Designing a minibinder for an Actinomadura DUF3027 protein

A cysteine sits on a strand of the DUF3027 domain-containing protein from Actinomadura, its backbone available for hydrogen bonding. Nearby lie a patch of valine, leucine and isoleucine, and a helix bearing an arginine and an aspartate. This was the site for an 88-residue minibinder.

Target sequence: MSFAAPRHARTTADEPMPTGERRSFLNELDAAVRRHGGMSCGVVPREGSPVLLVINAEVPRRSVEVSADFVDRCWWFTWAESGATIGTVDDVDGVADVVGRAVGVQRWVRP

Starting binder: SIRAFLYLFLRLLEYLILDVKSPKKRKMYKEIYNELSKEASSPEESAEALKRKLKKAIEKLKEFGVEVSFEKEKDGYPNLNVKIEDDQ

The two are predicted to dock like this:
Amino acid sequence: MSFAAPRHARTTADEPMPTGERRSFLNELDAAVRRHGGMSCGVVPREGSPVLLVINAEVPRRSVEVSADFVDRCWWFTWAESGATIGTVDDVDGVADVVGRAVGVQRWVRP
Amino acid sequence: SIRAFLYLFLRLLEYLILDVKSPKKRKMYKEIYNELSKEASSPEESAEALKRKLKKAIEKLKEFGVEVSFEKEKDGYPNLNVKIEDDQ
Repeated sequence: MSFAAPRHARTTADEPMPTGERRSFLNELDAAVRRHGGMSCGVVPREGSPVLLVINAEVPRRSVEVSADFVDRCWWFTWAESGATIGTVDDVDGVADVVGRAVGVQRWVRP
Repeated sequence: SIRAFLYLFLRLLEYLILDVKSPKKRKMYKEIYNELSKEASSPEESAEALKRKLKKAIEKLKEFGVEVSFEKEKDGYPNLNVKIEDDQ
């Protein structure tokens, strides 16, 4: 057994998928979204599973929901609506950039 | 802004209303939702009055096993943290 692989979920045949890891990944993305700027967000329950709800802070009707799913032996951030993958959980800042574009943040991210 | 948090909070309430099994809790969530959704469609209330209404709603949710918090409101965007107790 190896702990060298980052962010890989440890899958066991006897255990249900750990929801704590899903929440932890979404918490990391939440932090990255806040650093990106122009957005407000929160991890909320949806049908018993956590999702990251993200809105454009200036245009709140512009919103998306992000989930974290185990796909092909790794964890990915996915669009909750479609299930389509956005990026792996190792690329938190890249996913935050995509999310920002999706909700229409057009401003520079730093002065 | 406080209004961005209001939208996040209303979205949370929508999910709670759809998922909750207790009719008593659902009624309480709907009452809070209806009260606050008026604020989303009309910017008549001051930011301070809205903040007070949100704090009261947050305390009410806590009585029913739903803990909601938000972080620093100055210089940062509000974020929503939610913790729901199973036995409510």

All structures and effects on binding were computed rather than measured. Each design was built from the reference, the best design so far, and compared with it.

At the start, the binder's first helix laid Leu8, Leu12 and Tyr15 across the target's nonpolar patch, while its second strand paired through Leu80 with the backbone of target Cys41.

With the substitution A4Y, the modelled interface deteriorated sharply. Ala4, in the binder's first helix, had rested against target Ala57, and the new design could not be placed reliably. There was probably too little room for a ring.

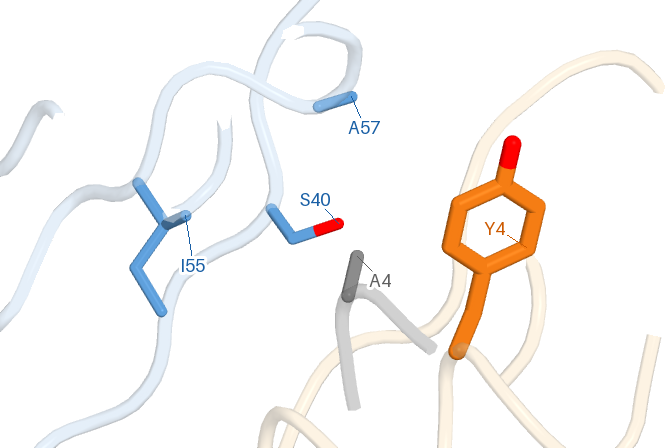
A4Y beside target Ser40, Ile55 and Ala57, with the old side chain gray, the new one orange and target residues blue. Throughout, dashed lines are the polar contacts of just the one model drawn; only those that persist from model to model count as bonds in the text.

L12F/P78A improved the modelled interface and became the reference. Binder Phe12 met target Val44 as leucine had. On the binder's second strand, Ala78 made a backbone hydrogen bond to target Ser40, which proline had only grazed. Either the broader ring or the backbone NH that proline lacks could have helped.

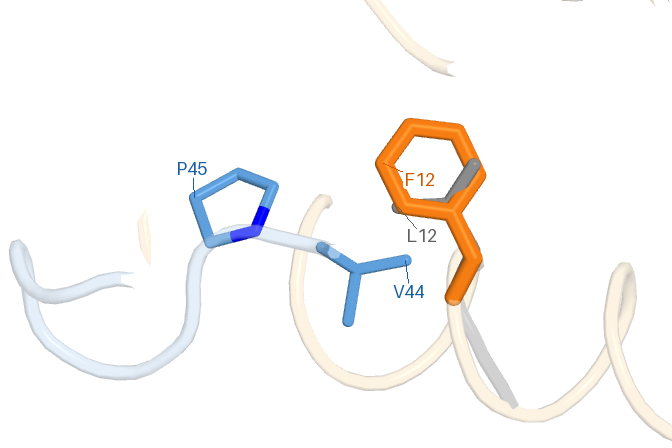
L12F beside target Val44 and Pro45.

F12I/K72E/N81T brought a large deterioration. Binder Ile12 still touched target Val44, and position 72 stayed off the interface, but Thr81 lost asparagine's hydrogen bond to target Arg34. The binder's bonds to the target Cys41 backbone also vanished, suggesting a loosened strand, though no single substitution could be blamed.

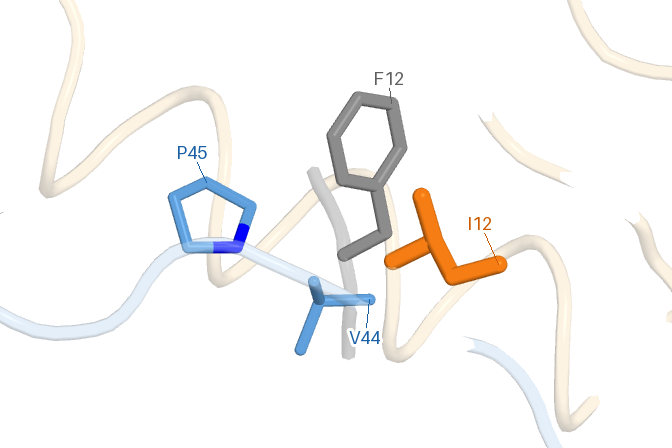
F12I beside target Val44 and Pro45.

Under N79Q, the modelled interface deteriorated. Binder Asn79 had bonded to the backbone of target Cys41, whereas the longer glutamine reached target Asp30. Binder Leu80 and Asn81 also lost their bonds to target Arg34, and a new salt bridge there from binder Glu73 apparently did not compensate.

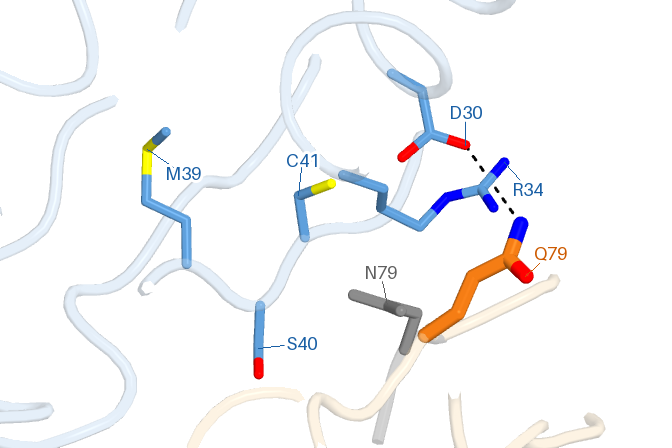
N79Q among target Asp30, Arg34 and Cys41.

Y15F/N79L/L80E made the modelled interface deteriorate severely. Lacking a hydroxyl, binder Phe15 lost the hydrogen bond to target Glu65. Binder Leu79 and Glu80 both bonded to target Arg34 and let go of the Cys41 backbone. The binder shifted, perhaps because its strand had lost that anchor.

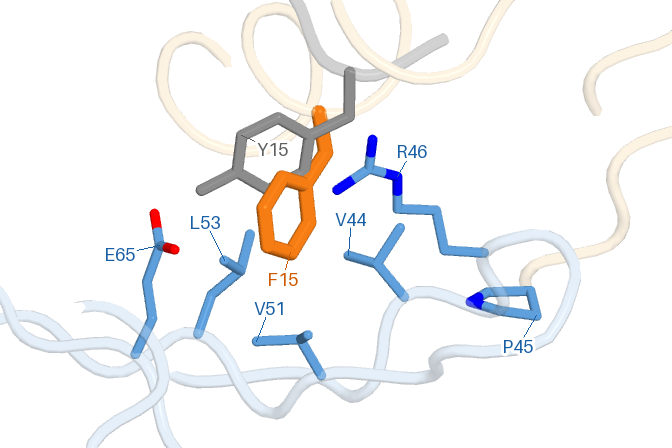
Y15F among target Val44, Val51, Leu53 and Glu65.

L8M led to a deterioration. Methionine in the binder's helix kept leucine's contacts with target Ser40, Cys41 and Ile55 but missed Leu53. The branched leucine seemed to fill this spot better than a flexible, unbranched chain.

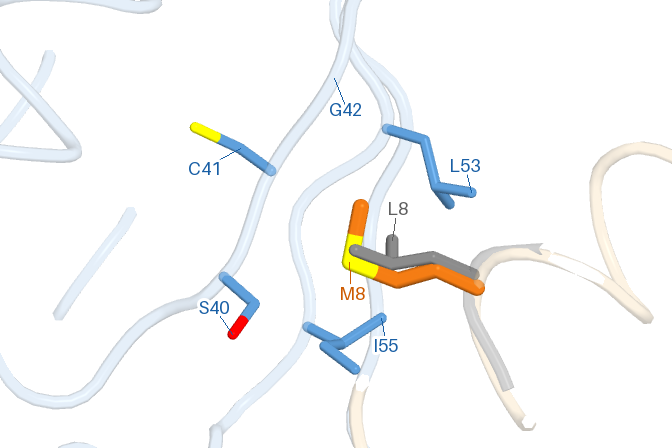
L8M against target Ser40, Cys41, Leu53 and Ile55.

Y15F/Y77L/N81G left the modelled interface about the same, and the reference stood. The new residues gave up hydrogen bonds to target Glu65, Gly38 and Arg34, respectively, but binder Phe15 preserved the ring's packing. Salt bridges from binder Asp19 to target Arg46 and binder Glu73 to target Arg34 may have offset the losses.

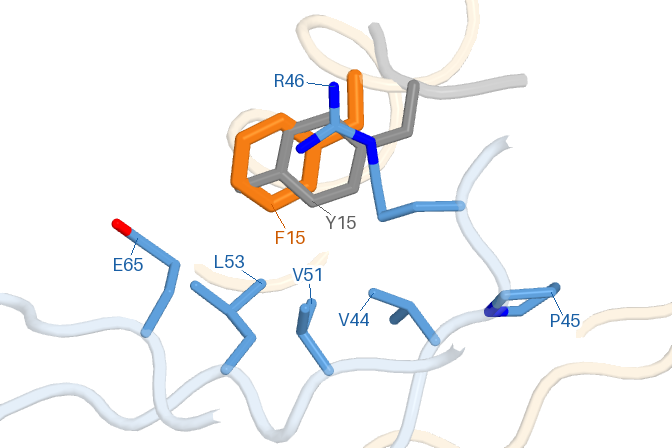
Y15F among target Val44, Arg46 and Glu65.

With F12G, the modelled interface deteriorated. The binder's ring had covered target Val44, which glycine hardly reached. New backbone bonds from the binder's strand to target Val43 apparently could not make up for the missing side chain, and glycine may also have loosened the helix.

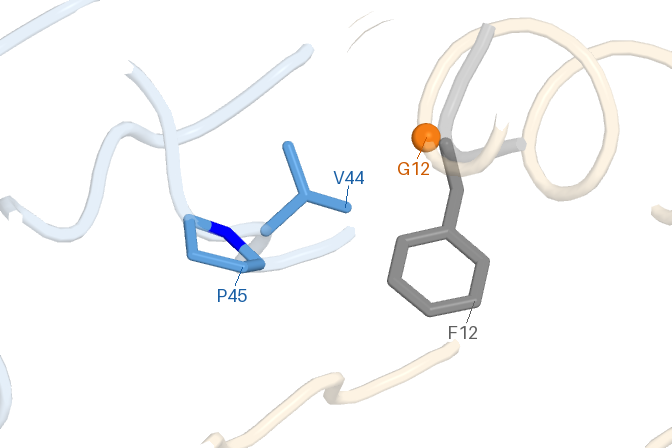
F12G beside target Val44 and Pro45.

Y15M/L80I caused a deterioration too. Binder Met15 moved from target Val44 and Arg46 toward Val51 and Leu53, with no hydrogen bond to Glu65. Binder Ile80 touched target Gly42 but no longer paired with Cys41. Either loss could have mattered.

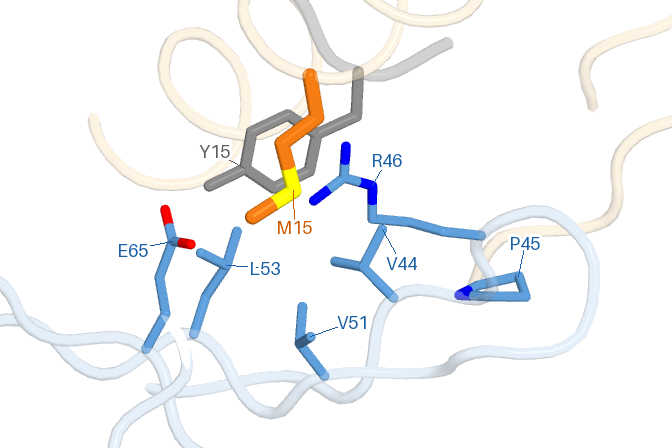
Y15M among target Val44, Val51, Leu53 and Glu65.

After Y7F/L8Y/N79R, the modelled interface deteriorated greatly. The original residues had touched target Pro60, the Leu53 and Ile55 patch, and Arg34 and Cys41, respectively. No dependable arrangement emerged for the new design, so crowding by binder Tyr8 was only a plausible guess.

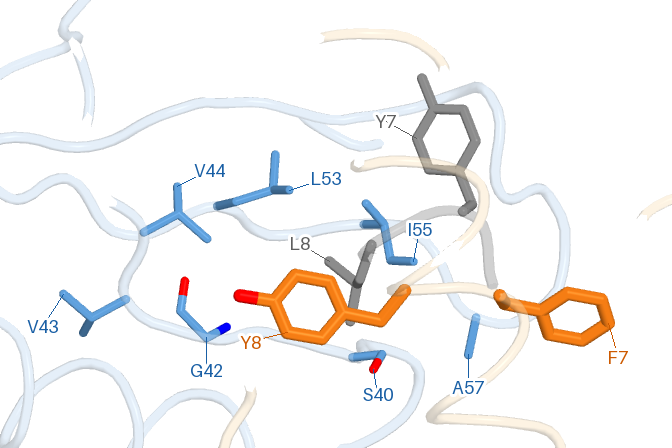
L8Y and Y7F near target Ser40, Leu53, Ile55 and Ala57.

F12H/D19P produced a steep deterioration, leaving the binder's placement uncertain. Histidine put a polar ring where phenylalanine had met target Val44. Proline removed the side chain that had bonded to the backbone of target Glu47, and may have distorted the binder's helix.

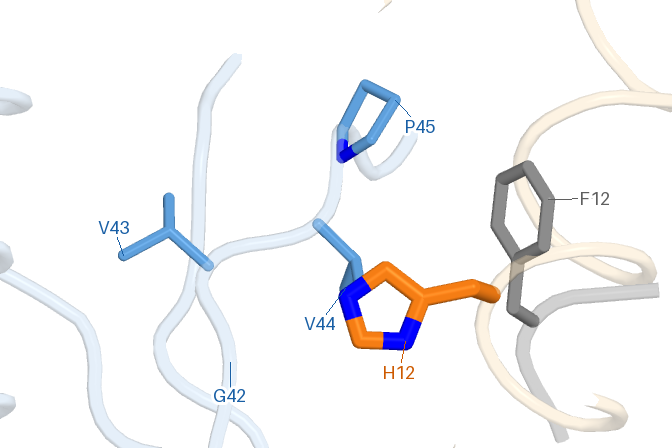
F12H near target Val43, Val44 and Pro45.

With F9L/N79H/I84V, the modelled interface improved, giving a new reference. Binder His79 bonded to target Asp30, as glutamine had, but also lay against Asp30 and Cys41 while retaining Arg34. Binder Ala78 gained backbone pairing with target Cys41, Glu73 bridged to target Arg34 and Val82 reached target Val44, although some polar contacts elsewhere were lost. Histidine seemed the likeliest contributor, since binder Leu9 made no lasting contact and Val84 simply kept target Pro45, but it was not tested alone.

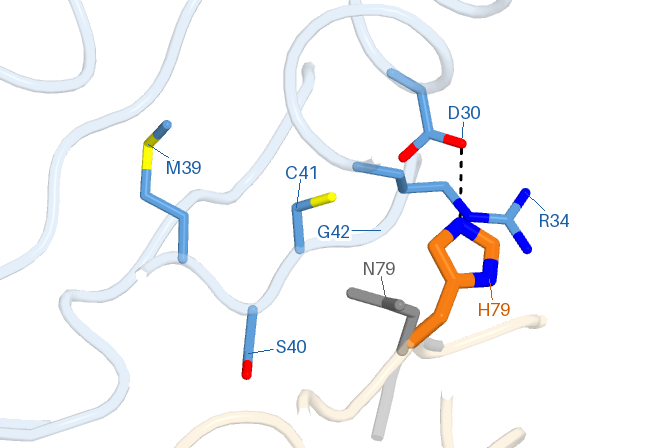
N79H among target Asp30, Arg34 and Cys41.

Y15I/D19A/H79K made the modelled interface deteriorate sharply. It replaced side chains that had bonded to target Glu65, Glu47 and Asp30, respectively. With no trustworthy placement for this design, their contributions could not be separated.

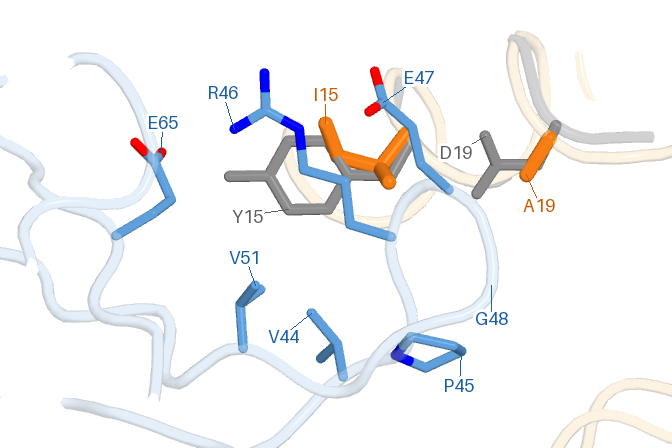
Y15I and D19A, laid onto the earlier design's pose, near target Val44, Glu47 and Glu65.

E73Y/D75L/A78L resulted in a large deterioration. Tyr73, on the binder's first strand, traded the salt bridge with target Arg34 for packing and a bond to the Met39 backbone. In the binder's loop, Leu75 found target Val109, while Leu78 on the next strand lost its pairing with target Cys41. The added nonpolar contact appeared a poor exchange.

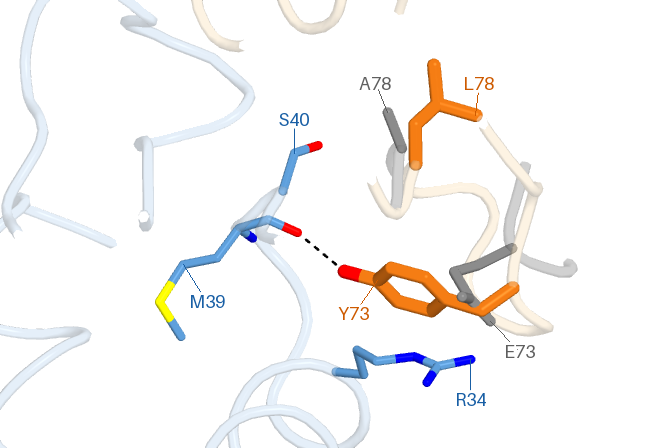
A78L and E73Y near target Arg34, Met39 and Ser40.

Under K53E/A78V/H79Y, the modelled interface deteriorated severely. Position 53, in the binder's third helix, stayed clear of the target. Binder Tyr79 bonded to the backbone of target Arg34 instead of to Asp30, and binder Val78, like leucine before it, lost the pairing with target Cys41. This hinted that bulk at position 78 interfered with the strand.

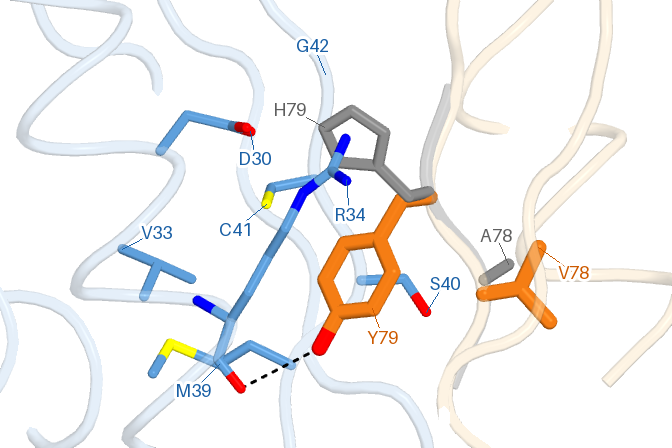
H79Y and A78V near target Asp30, Arg34, Ser40 and Cys41.

Y77T improved the modelled interface and was carried forward. Binder Tyr77 had touched target Gly37, Gly38 and Ala57, whereas threonine settled against Gly38 and Met39. Binder Asp75 took over the hydrogen bond to the target Gly38 backbone, and binder Arg11 regained a salt bridge with target Glu65. Compact and well suited to strands, threonine may have let the adjoining loop sit closer.

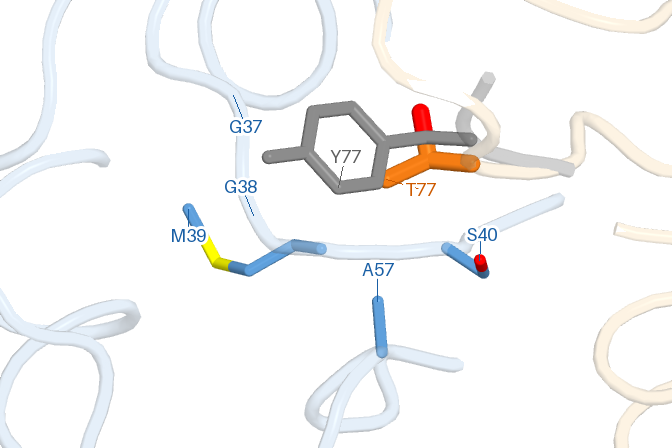
Y77T beside target Gly37, Gly38, Met39 and Ala57.

With I58K/E85D, the modelled interface was essentially unchanged, and the reference was kept. Neither binder position, in the third helix and a loop respectively, held a stable target contact before or after.

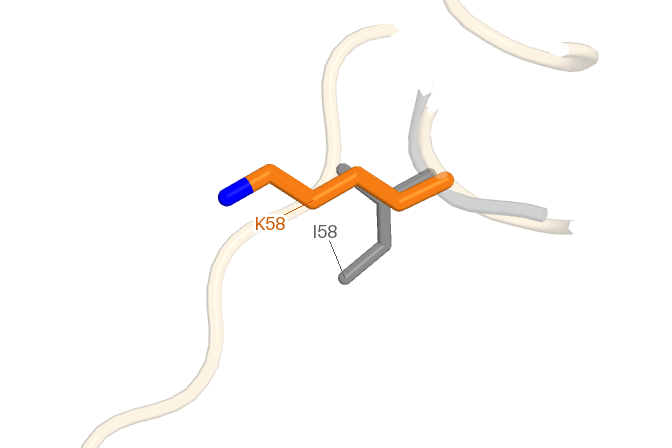
I58K, with no target residue close enough to be drawn.

The best design carried F9L/L12F/Y77T/P78A/N79H/I84V, and its modelled interface was greatly improved over the start.

Final binder: SIRAFLYLLLRFLEYLILDVKSPKKRKMYKEIYNELSKEASSPEESAEALKRKLKKAIEKLKEFGVEVSFEKEKDGTAHLNVKVEDDQ

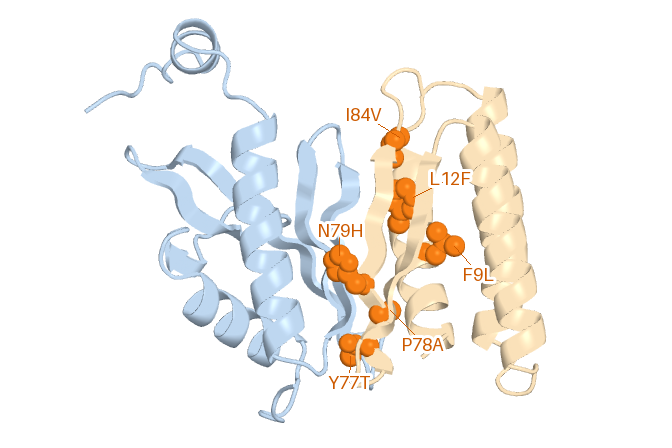
The final complex, with the target pale blue, the binder pale orange and side chains that differ from the start as orange spheres.

Against this target, the predictions favored a helix covering the nonpolar patch: binder Leu8 on target Leu53 and Ile55, and aromatic rings at binder positions 12 and 15 around target Val44. At the rim, the best design kept Arg11 paired with target Glu65 and Asp19 bonded to the backbone of target Glu47.

They also favored a strand paired with target Cys41 through binder Ala78 and Leu80. Around that pairing, the preferred binder had a compact threonine at 77, a histidine at 79 reaching target Asp30, and glutamates at 71 and 73 facing target Arg34. Single substitutions argued against tyrosine at binder position 4, methionine at 8, glycine at 12 and glutamine at 79. Combined substitutions suggested, less firmly, avoiding bulk at 78, proline in the first helix, and changes that pull the strand off the backbone of target Cys41.